A nanobody against a DUF4177 domain-containing protein from Micromonospora

The surface that this nanobody covered on its target, a DUF4177 domain-containing protein from Micromonospora, consisted mostly of two loops. One carried a tryptophan and led into a helix bearing a phenylalanine and an arginine, while the other held an aspartate between two glycines, followed by a histidine. All structures and outcomes described here were computed, not measured.

Target sequence: MSLVSPQQLAQERVVSADAILGGQVDLRAYPHRHLVVTAKHSWGRSGFRPLMEAVEHLSNYGWELVNVTSVGDGHHLYAAMRRSA

Starting nanobody sequence: QVQLVESGGGLVQAGGSLRLSCAASGFTSRYSIMAWFRRAPGKEREFVAYIVLIGGAEEYTDSVKGRFTISRDHAKNTVSLQMNSLRPEDTAVYYCAKRDLLDPDDKAYWGQGTRVTVSA

Predicted starting complex, target first:
């Protein structure tokens, strides 16, 4: 079993794009209106690719993109997501 | 159209230092990742280090951590690799590489390489 812990997710409010795309995240019990999705750049793959793929996936389940940003050393991208309604 | 030119290779004794440079020309984007790879005789090309140009994030292969430092010079559009405490196993042709993080095709550009020889 490789699901992300719902308790940890609700506490941290951050989840990786890869976990979403891998079916490892269940947001039905997630209690907050906002969520951050993160992705990491590496030589082999831009973080933009999985990040935007995860954003599109979540949009099918009532989440909308608020902002994409990069902070700190530029390793990670962060997409702030909000439930529609 | 992007061209990468490496320089700074040479012969050095074990324990010594070299500084490699990579000059990028043609279309260059701040949304790029630049890397150093190396190929030892008879071996496949292996990752050495990369730097994300915006923000400056760095990663290194384990065998060079603490000895090599990748850095960037925005004004000259160059990336450098400072190599300290060199060992004979660091002997290789070193290649500079670049990817645009926004390119949907993930195209990589490669330099022609600069030779580093570390004598015992």
């Amino acid at each position: 079993m490789s699901l992300v812990s719902p308790q940890q997710l609700a506490q941290e409010r951050v989840v990786s794009a890869d976990a979403i795309l891998g079916g490892q995240v269940d947001l039905r019990a997630y209690p907050h209106r906002h969520l951050v999705v993160t992705a990491k750049h590496s030589w082999g793959r831009s973080g933009f690719r999985p990040l935007m793929e995860a954003v599109e996936h979540l949009s099918n389940y009532g989440w909308e993109l608020v902002n994409v940003t990069s902070v700190g050393d530029g390793h990670h991208l962060y997409a702030a997501m909000r439930r529609s309604a | 159209q992007v061209q990468l030119v490496e320089s700074g290779g040479g012969l050095v004794q074990a324990g010594g230092s070299l500084r490699l440079s990579c000059a990028a020309s043609g279309f260059t984007s701040r949304y790029s990742i630049m890397a150093w790879f190396r190929r030892a005789p008879g071996k496949e090309r292996e990752f050495v280090a990369y730097i994300v140009l915006i923000g400056g994030a760095e990663e290194y292969t384990d065998s060079v951590k603490g000895r090599f430092t990748i850095s960037r010079d925005h004004a000259k559009n160059t990336v450098s690799l400072q190599m300290n405490s060199l060992r004979p196993e660091d002997t290789a042709v070193y290649y500079c590489a670049k990817r645009d993080l926004l390119d949907p095709d993930d195209k990589a550009y490669w330099g022609q390489g600069t030779r580093v020889t570390v004598s015992a």

Residues are numbered sequentially along each chain, not by an antibody scheme, and CDR1 to CDR3 are the nanobody's variable loops.

In the starting model, target Trp43 lay among binder Ile33, Ala35, Phe37, Tyr50, Ala97, Arg99 and Ala108. Binder Tyr50 and Ala57 met the other loop, at target Asp73 and His75. In CDR3, Leu101 and Leu102 rested against target Phe48, while Pro104 and Asp106 engaged target Arg49. Each trial made one replacement in the baseline, meaning the best design up to that point.

Trial 1. Changing binder leucine 101 to threonine ranked worse than the baseline. The leucine had packed against target His41, Ser46 and Phe48, with its backbone hydrogen-bonded to Ser46. The variant could not be placed reliably on the target, but a shorter, more polar side chain would plausibly cover less of this patch.

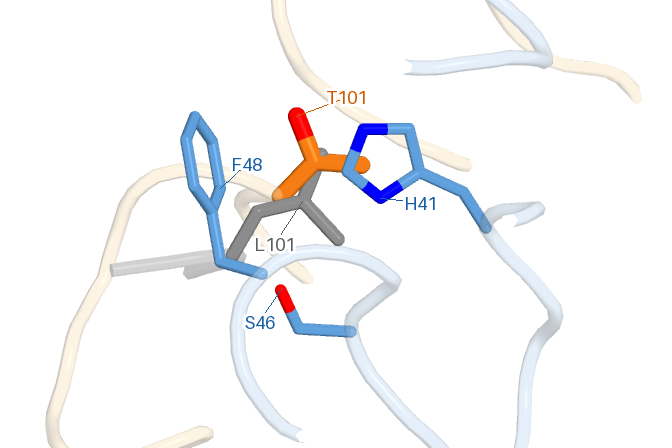
Binder leucine 101 to threonine beside target His41, Ser46 and Phe48, with the old side chain in gray, the new one in orange and target residues in blue. Throughout, dashed lines are the polar contacts of just the one model drawn; the text follows the consensus of the predictions, so the two can differ.

Trial 2. The replacement of binder leucine 101 to isoleucine scored below the baseline, and its binding arrangement was uncertain. Isoleucine matches leucine in size and hydrophobicity but branches closer to the backbone. This suggested that shape mattered to the fit against target His41, Ser46 and Phe48.

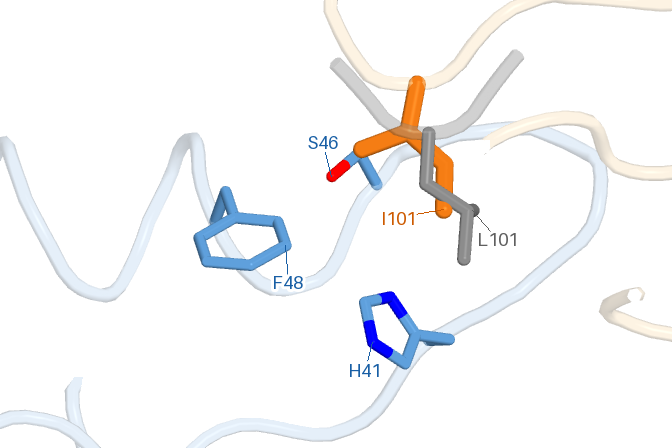
Binder leucine 101 to isoleucine, with target His41, Ser46 and Phe48.

Trial 3. In CDR2, changing glycine 55 to serine was predicted to be deleterious. The glycine had only grazed target Gly72, Asp73 and Gly74, and the variant gave no dependable model of the complex. Glycine allows close approach and unusual backbone angles, either of which a side chain might have disturbed.

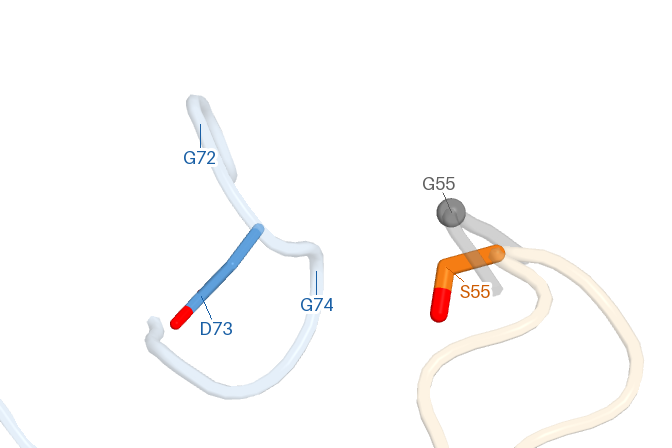
Binder glycine 55 to serine, with target Gly72, Asp73 and Gly74.

Trial 4. With valine 52 changed to serine, also in CDR2, the nanobody was predicted to bind more weakly. The valine had made only marginal contact with target Gly74, and the serine's position was uncertain, so contacts explained little. The valine may have helped to support its own loop.

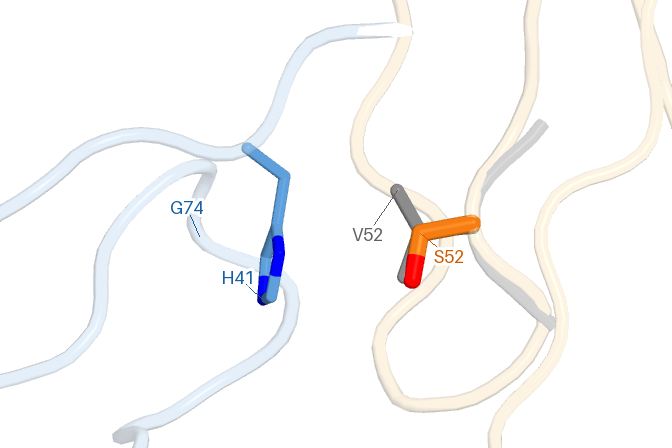
Binder valine 52 to serine, with target His41 and Gly74.

Trial 5. Changing arginine 99 to glycine in CDR3 was expected to hurt binding. The arginine had both lain against target Trp43 and hydrogen-bonded to its backbone. No trustworthy placement emerged for the variant, but removing the side chain probably opened one wall around the tryptophan and made CDR3 more flexible.

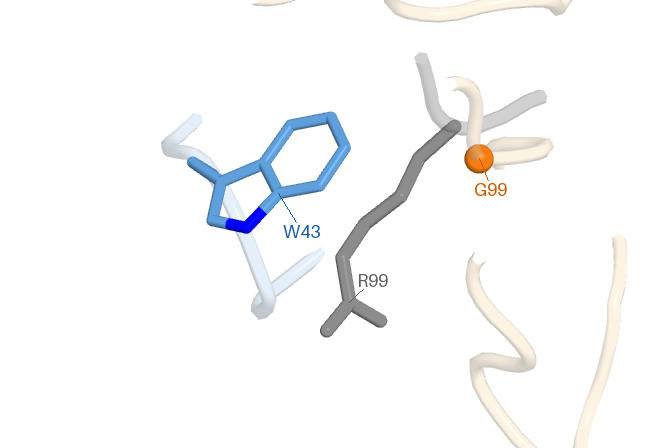
Binder arginine 99 to glycine, with target Trp43.

Trial 6. The replacement of binder lysine 98 to methionine was predicted to be neutral and was not kept. Both residues only brushed target Trp43. Methionine is long and flexible like lysine but uncharged, so the positive charge appeared to be dispensable.

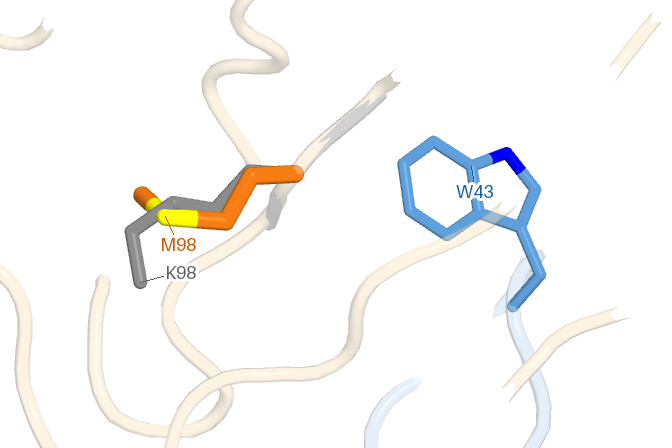
Binder lysine 98 to methionine, with target Trp43.

Trial 7. Changing binder valine 52 to phenylalanine ranked worse. The valine's light touch on target Gly74 gave way to a model too uncertain to read. An aromatic ring might have crowded this site, and hydrophobicity alone did not seem sufficient.

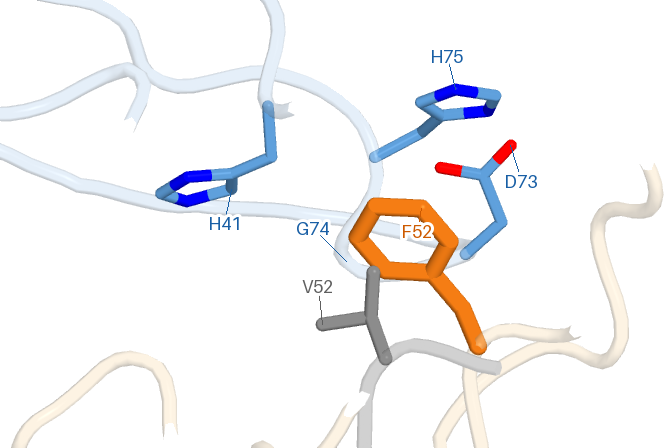
Binder valine 52 to phenylalanine, with target His41, Asp73, Gly74 and His75.

Trial 8. The change of binder valine 52 to alanine scored below the baseline. Whether the faint contact with target Gly74 survived could not be judged. With small polar, small nonpolar and large aromatic side chains all faring worse, valine's intermediate size and branched shape seemed to suit the position.

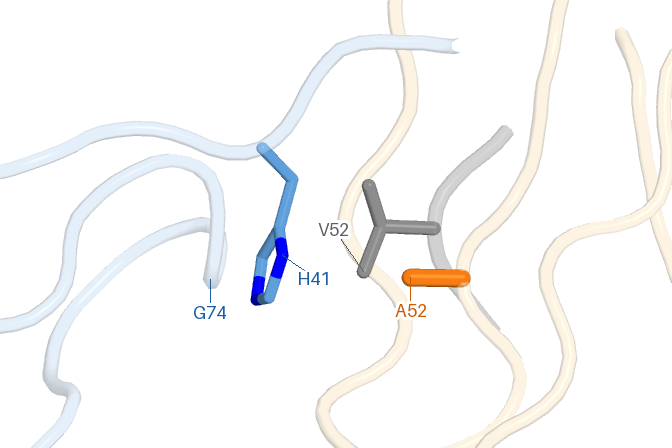
Binder valine 52 to alanine, with target His41 and Gly74.

Trial 9. Changing binder glycine 55 to glutamate was predicted to weaken binding. The glycine had skimmed target Gly72, Asp73 and Gly74, whereas the variant had no reliable placement. Repulsion from Asp73 was possible, but uncharged serine had also ranked worse, making the loss of glycine's compactness or flexibility the simpler inference.

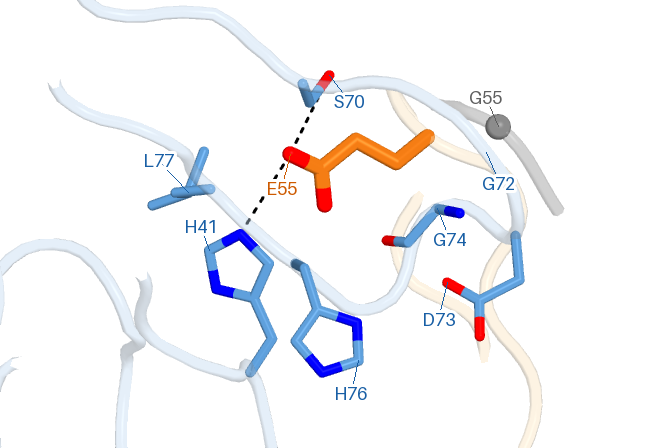
Binder glycine 55 to glutamate, with target residues including Gly72, Asp73 and Gly74.

Trial 10. The replacement of binder leucine 101 to phenylalanine was predicted to be deleterious. The model could not establish any new contacts in place of those with target His41, Ser46 and Phe48. Despite the aromatic neighbours, a flat, rigid ring probably fitted less well than leucine.

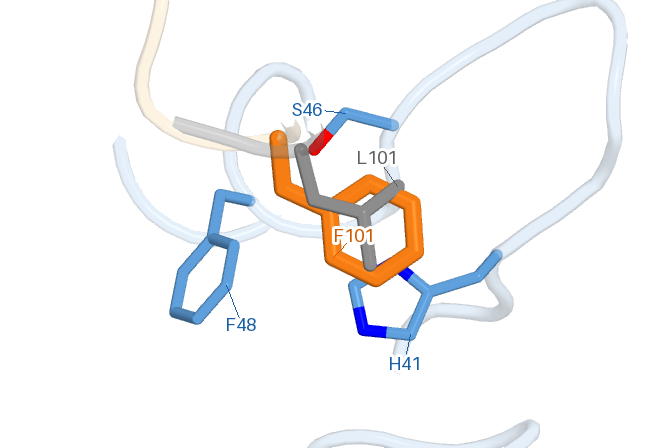
Binder leucine 101 to phenylalanine, with target His41, Ser46 and Phe48.

Trial 11. Changing glutamate 58 to threonine in CDR2 ranked better, and this variant became the baseline. Old and new residues alike made only glancing contact with target His75, so direct contacts did not explain the gain. Threonine may have steadied the backbone next to binder Ala57, or losing a negative charge may have eased the approach to target Asp73.

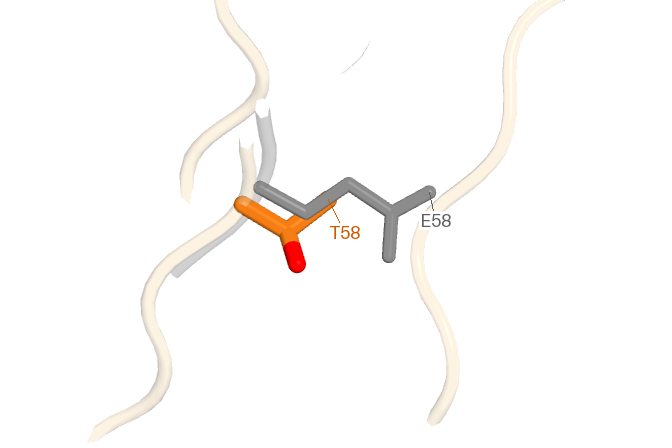
Binder glutamate 58 to threonine, with no target residue close enough to be drawn.

Trial 12. With leucine 101 changed to aspartate, the nanobody scored far below the new baseline. In that baseline, the leucine packed against target His41 and Ser46 and retained its backbone hydrogen bond to Ser46. The variant's placement was unreliable, but a short, charged side chain would likely lose packing and be costly to shield from water.

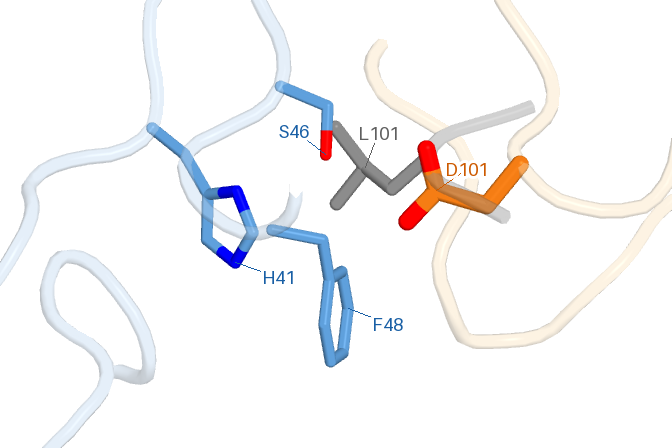
Binder leucine 101 to aspartate, laid onto the earlier design's pose, with target His41, Ser46 and Phe48.

Trial 13. Changing glutamate 59 to serine in CDR2 ranked about level with the baseline and was not carried forward. The glutamate had lightly touched target Lys40 and His75, while the serine made no consistent contact. Those peripheral contacts apparently contributed little, despite the opposite charges of glutamate and lysine.

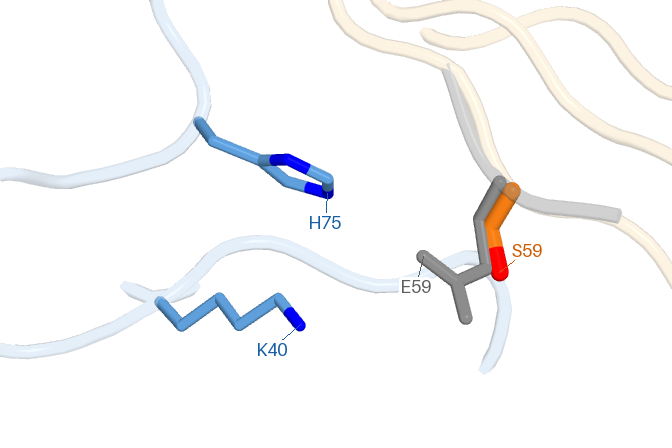
Binder glutamate 59 to serine, with target Lys40 and His75.

Trial 14. The replacement of binder lysine 98 to arginine was expected to help, and it joined Thr58 in the baseline. Like lysine, arginine scarcely met target Trp43, but elsewhere binder Tyr31 now packed against target Phe48. Since methionine had been neutral, the benefit may have come from arginine's broad, hydrogen-bonding tip organizing the nearby binder loops.

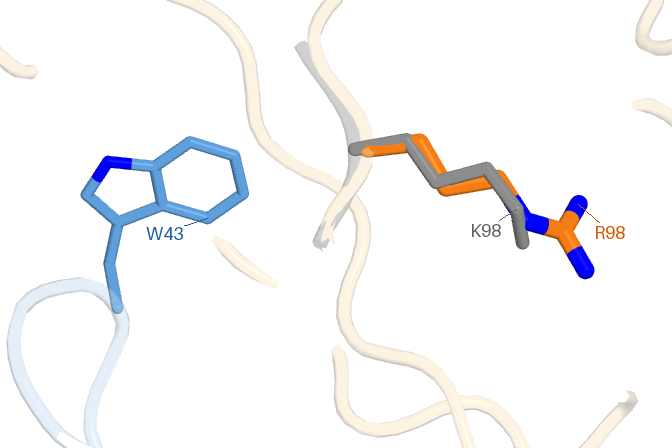
Binder lysine 98 to arginine, with target Trp43.

Trial 15. Changing binder leucine 101 to valine ranked far worse. No dependable arrangement replaced the leucine's contacts with target His41 and Ser46. Valine is nonpolar but shorter and branched nearer the backbone, which again pointed to a need for leucine's reach and shape.

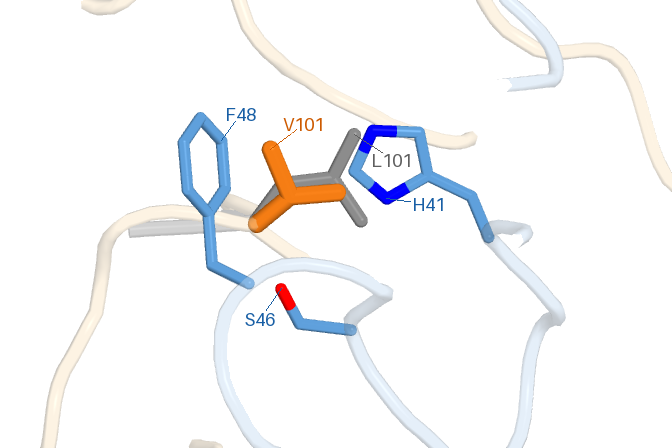
Binder leucine 101 to valine, with target His41, Ser46 and Phe48.

Trial 16. With isoleucine 54 changed to lysine in CDR2, the nanobody was predicted to bind more tightly, and the replacement was kept. Both residues only grazed target Asp73 and Gly74, and no salt bridge appeared between the lysine and Asp73. Longer-range attraction to that aspartate, or better tolerance of exposure to water, might have accounted for the gain.

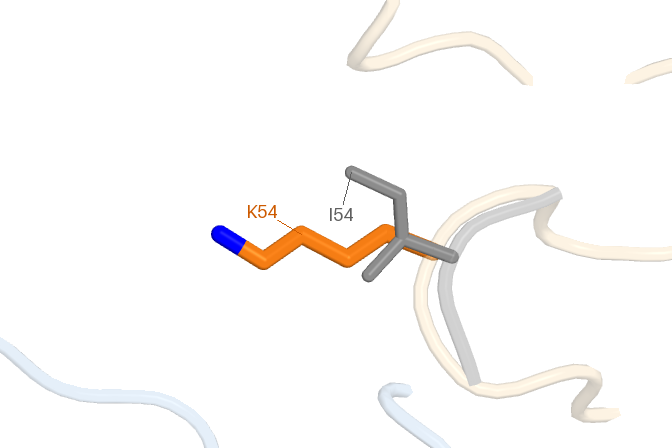
Binder isoleucine 54 to lysine, with no target residue near enough to be shown.

The best design overall combined glutamate 58 to threonine, lysine 98 to arginine and isoleucine 54 to lysine. It ranked far better than the start, and its interface was predicted with moderate confidence.

Final nanobody sequence: QVQLVESGGGLVQAGGSLRLSCAASGFTSRYSIMAWFRRAPGKEREFVAYIVLKGGATEYTDSVKGRFTISRDHAKNTVSLQMNSLRPEDTAVYYCARRDLLDPDDKAYWGQGTRVTVSA

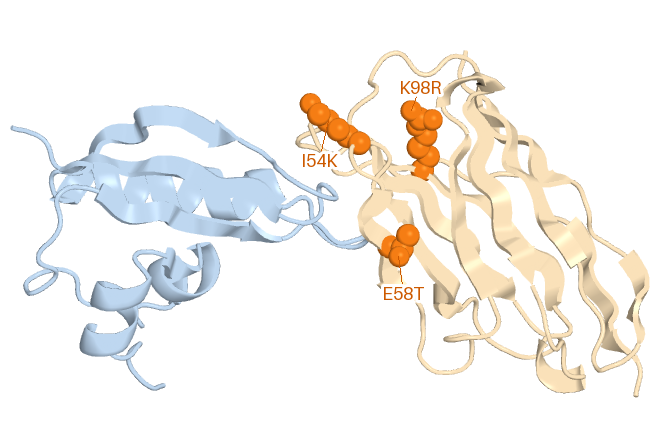
The whole final complex, with the target in pale blue, the binder in pale orange and the side chains that differ from the start as orange spheres.

The predictions favored a binder that enclosed target Trp43 with nonpolar and aromatic side chains (Ile33, Ala35, Phe37, Tyr50, Ala97 and Ala108) and with Arg99, which in the final model hydrogen-bonded to the backbone of target Trp43 and Gly44. Binder Leu101 covered target His41 and Ser46, binder Tyr31 and Leu102 lay against target Phe48, and the acidic binder Asp106 formed a salt bridge with target Arg49. At the other loop, binder Gly56 and Ala57 made backbone hydrogen bonds with target Asp73. Of these binder positions, only 99 and 101 were varied, so the preferences at the others rested on modelled contacts alone.

Around that core, the predictions favored lysine at binder position 54, threonine at 58 and arginine at 98, although each had little direct contact with the target, and they tolerated glutamate or serine at 59. They argued against removing the side chain of binder Arg99, adding one at Gly55, shrinking or enlarging Val52, or exchanging Leu101 even for a close chemical relative.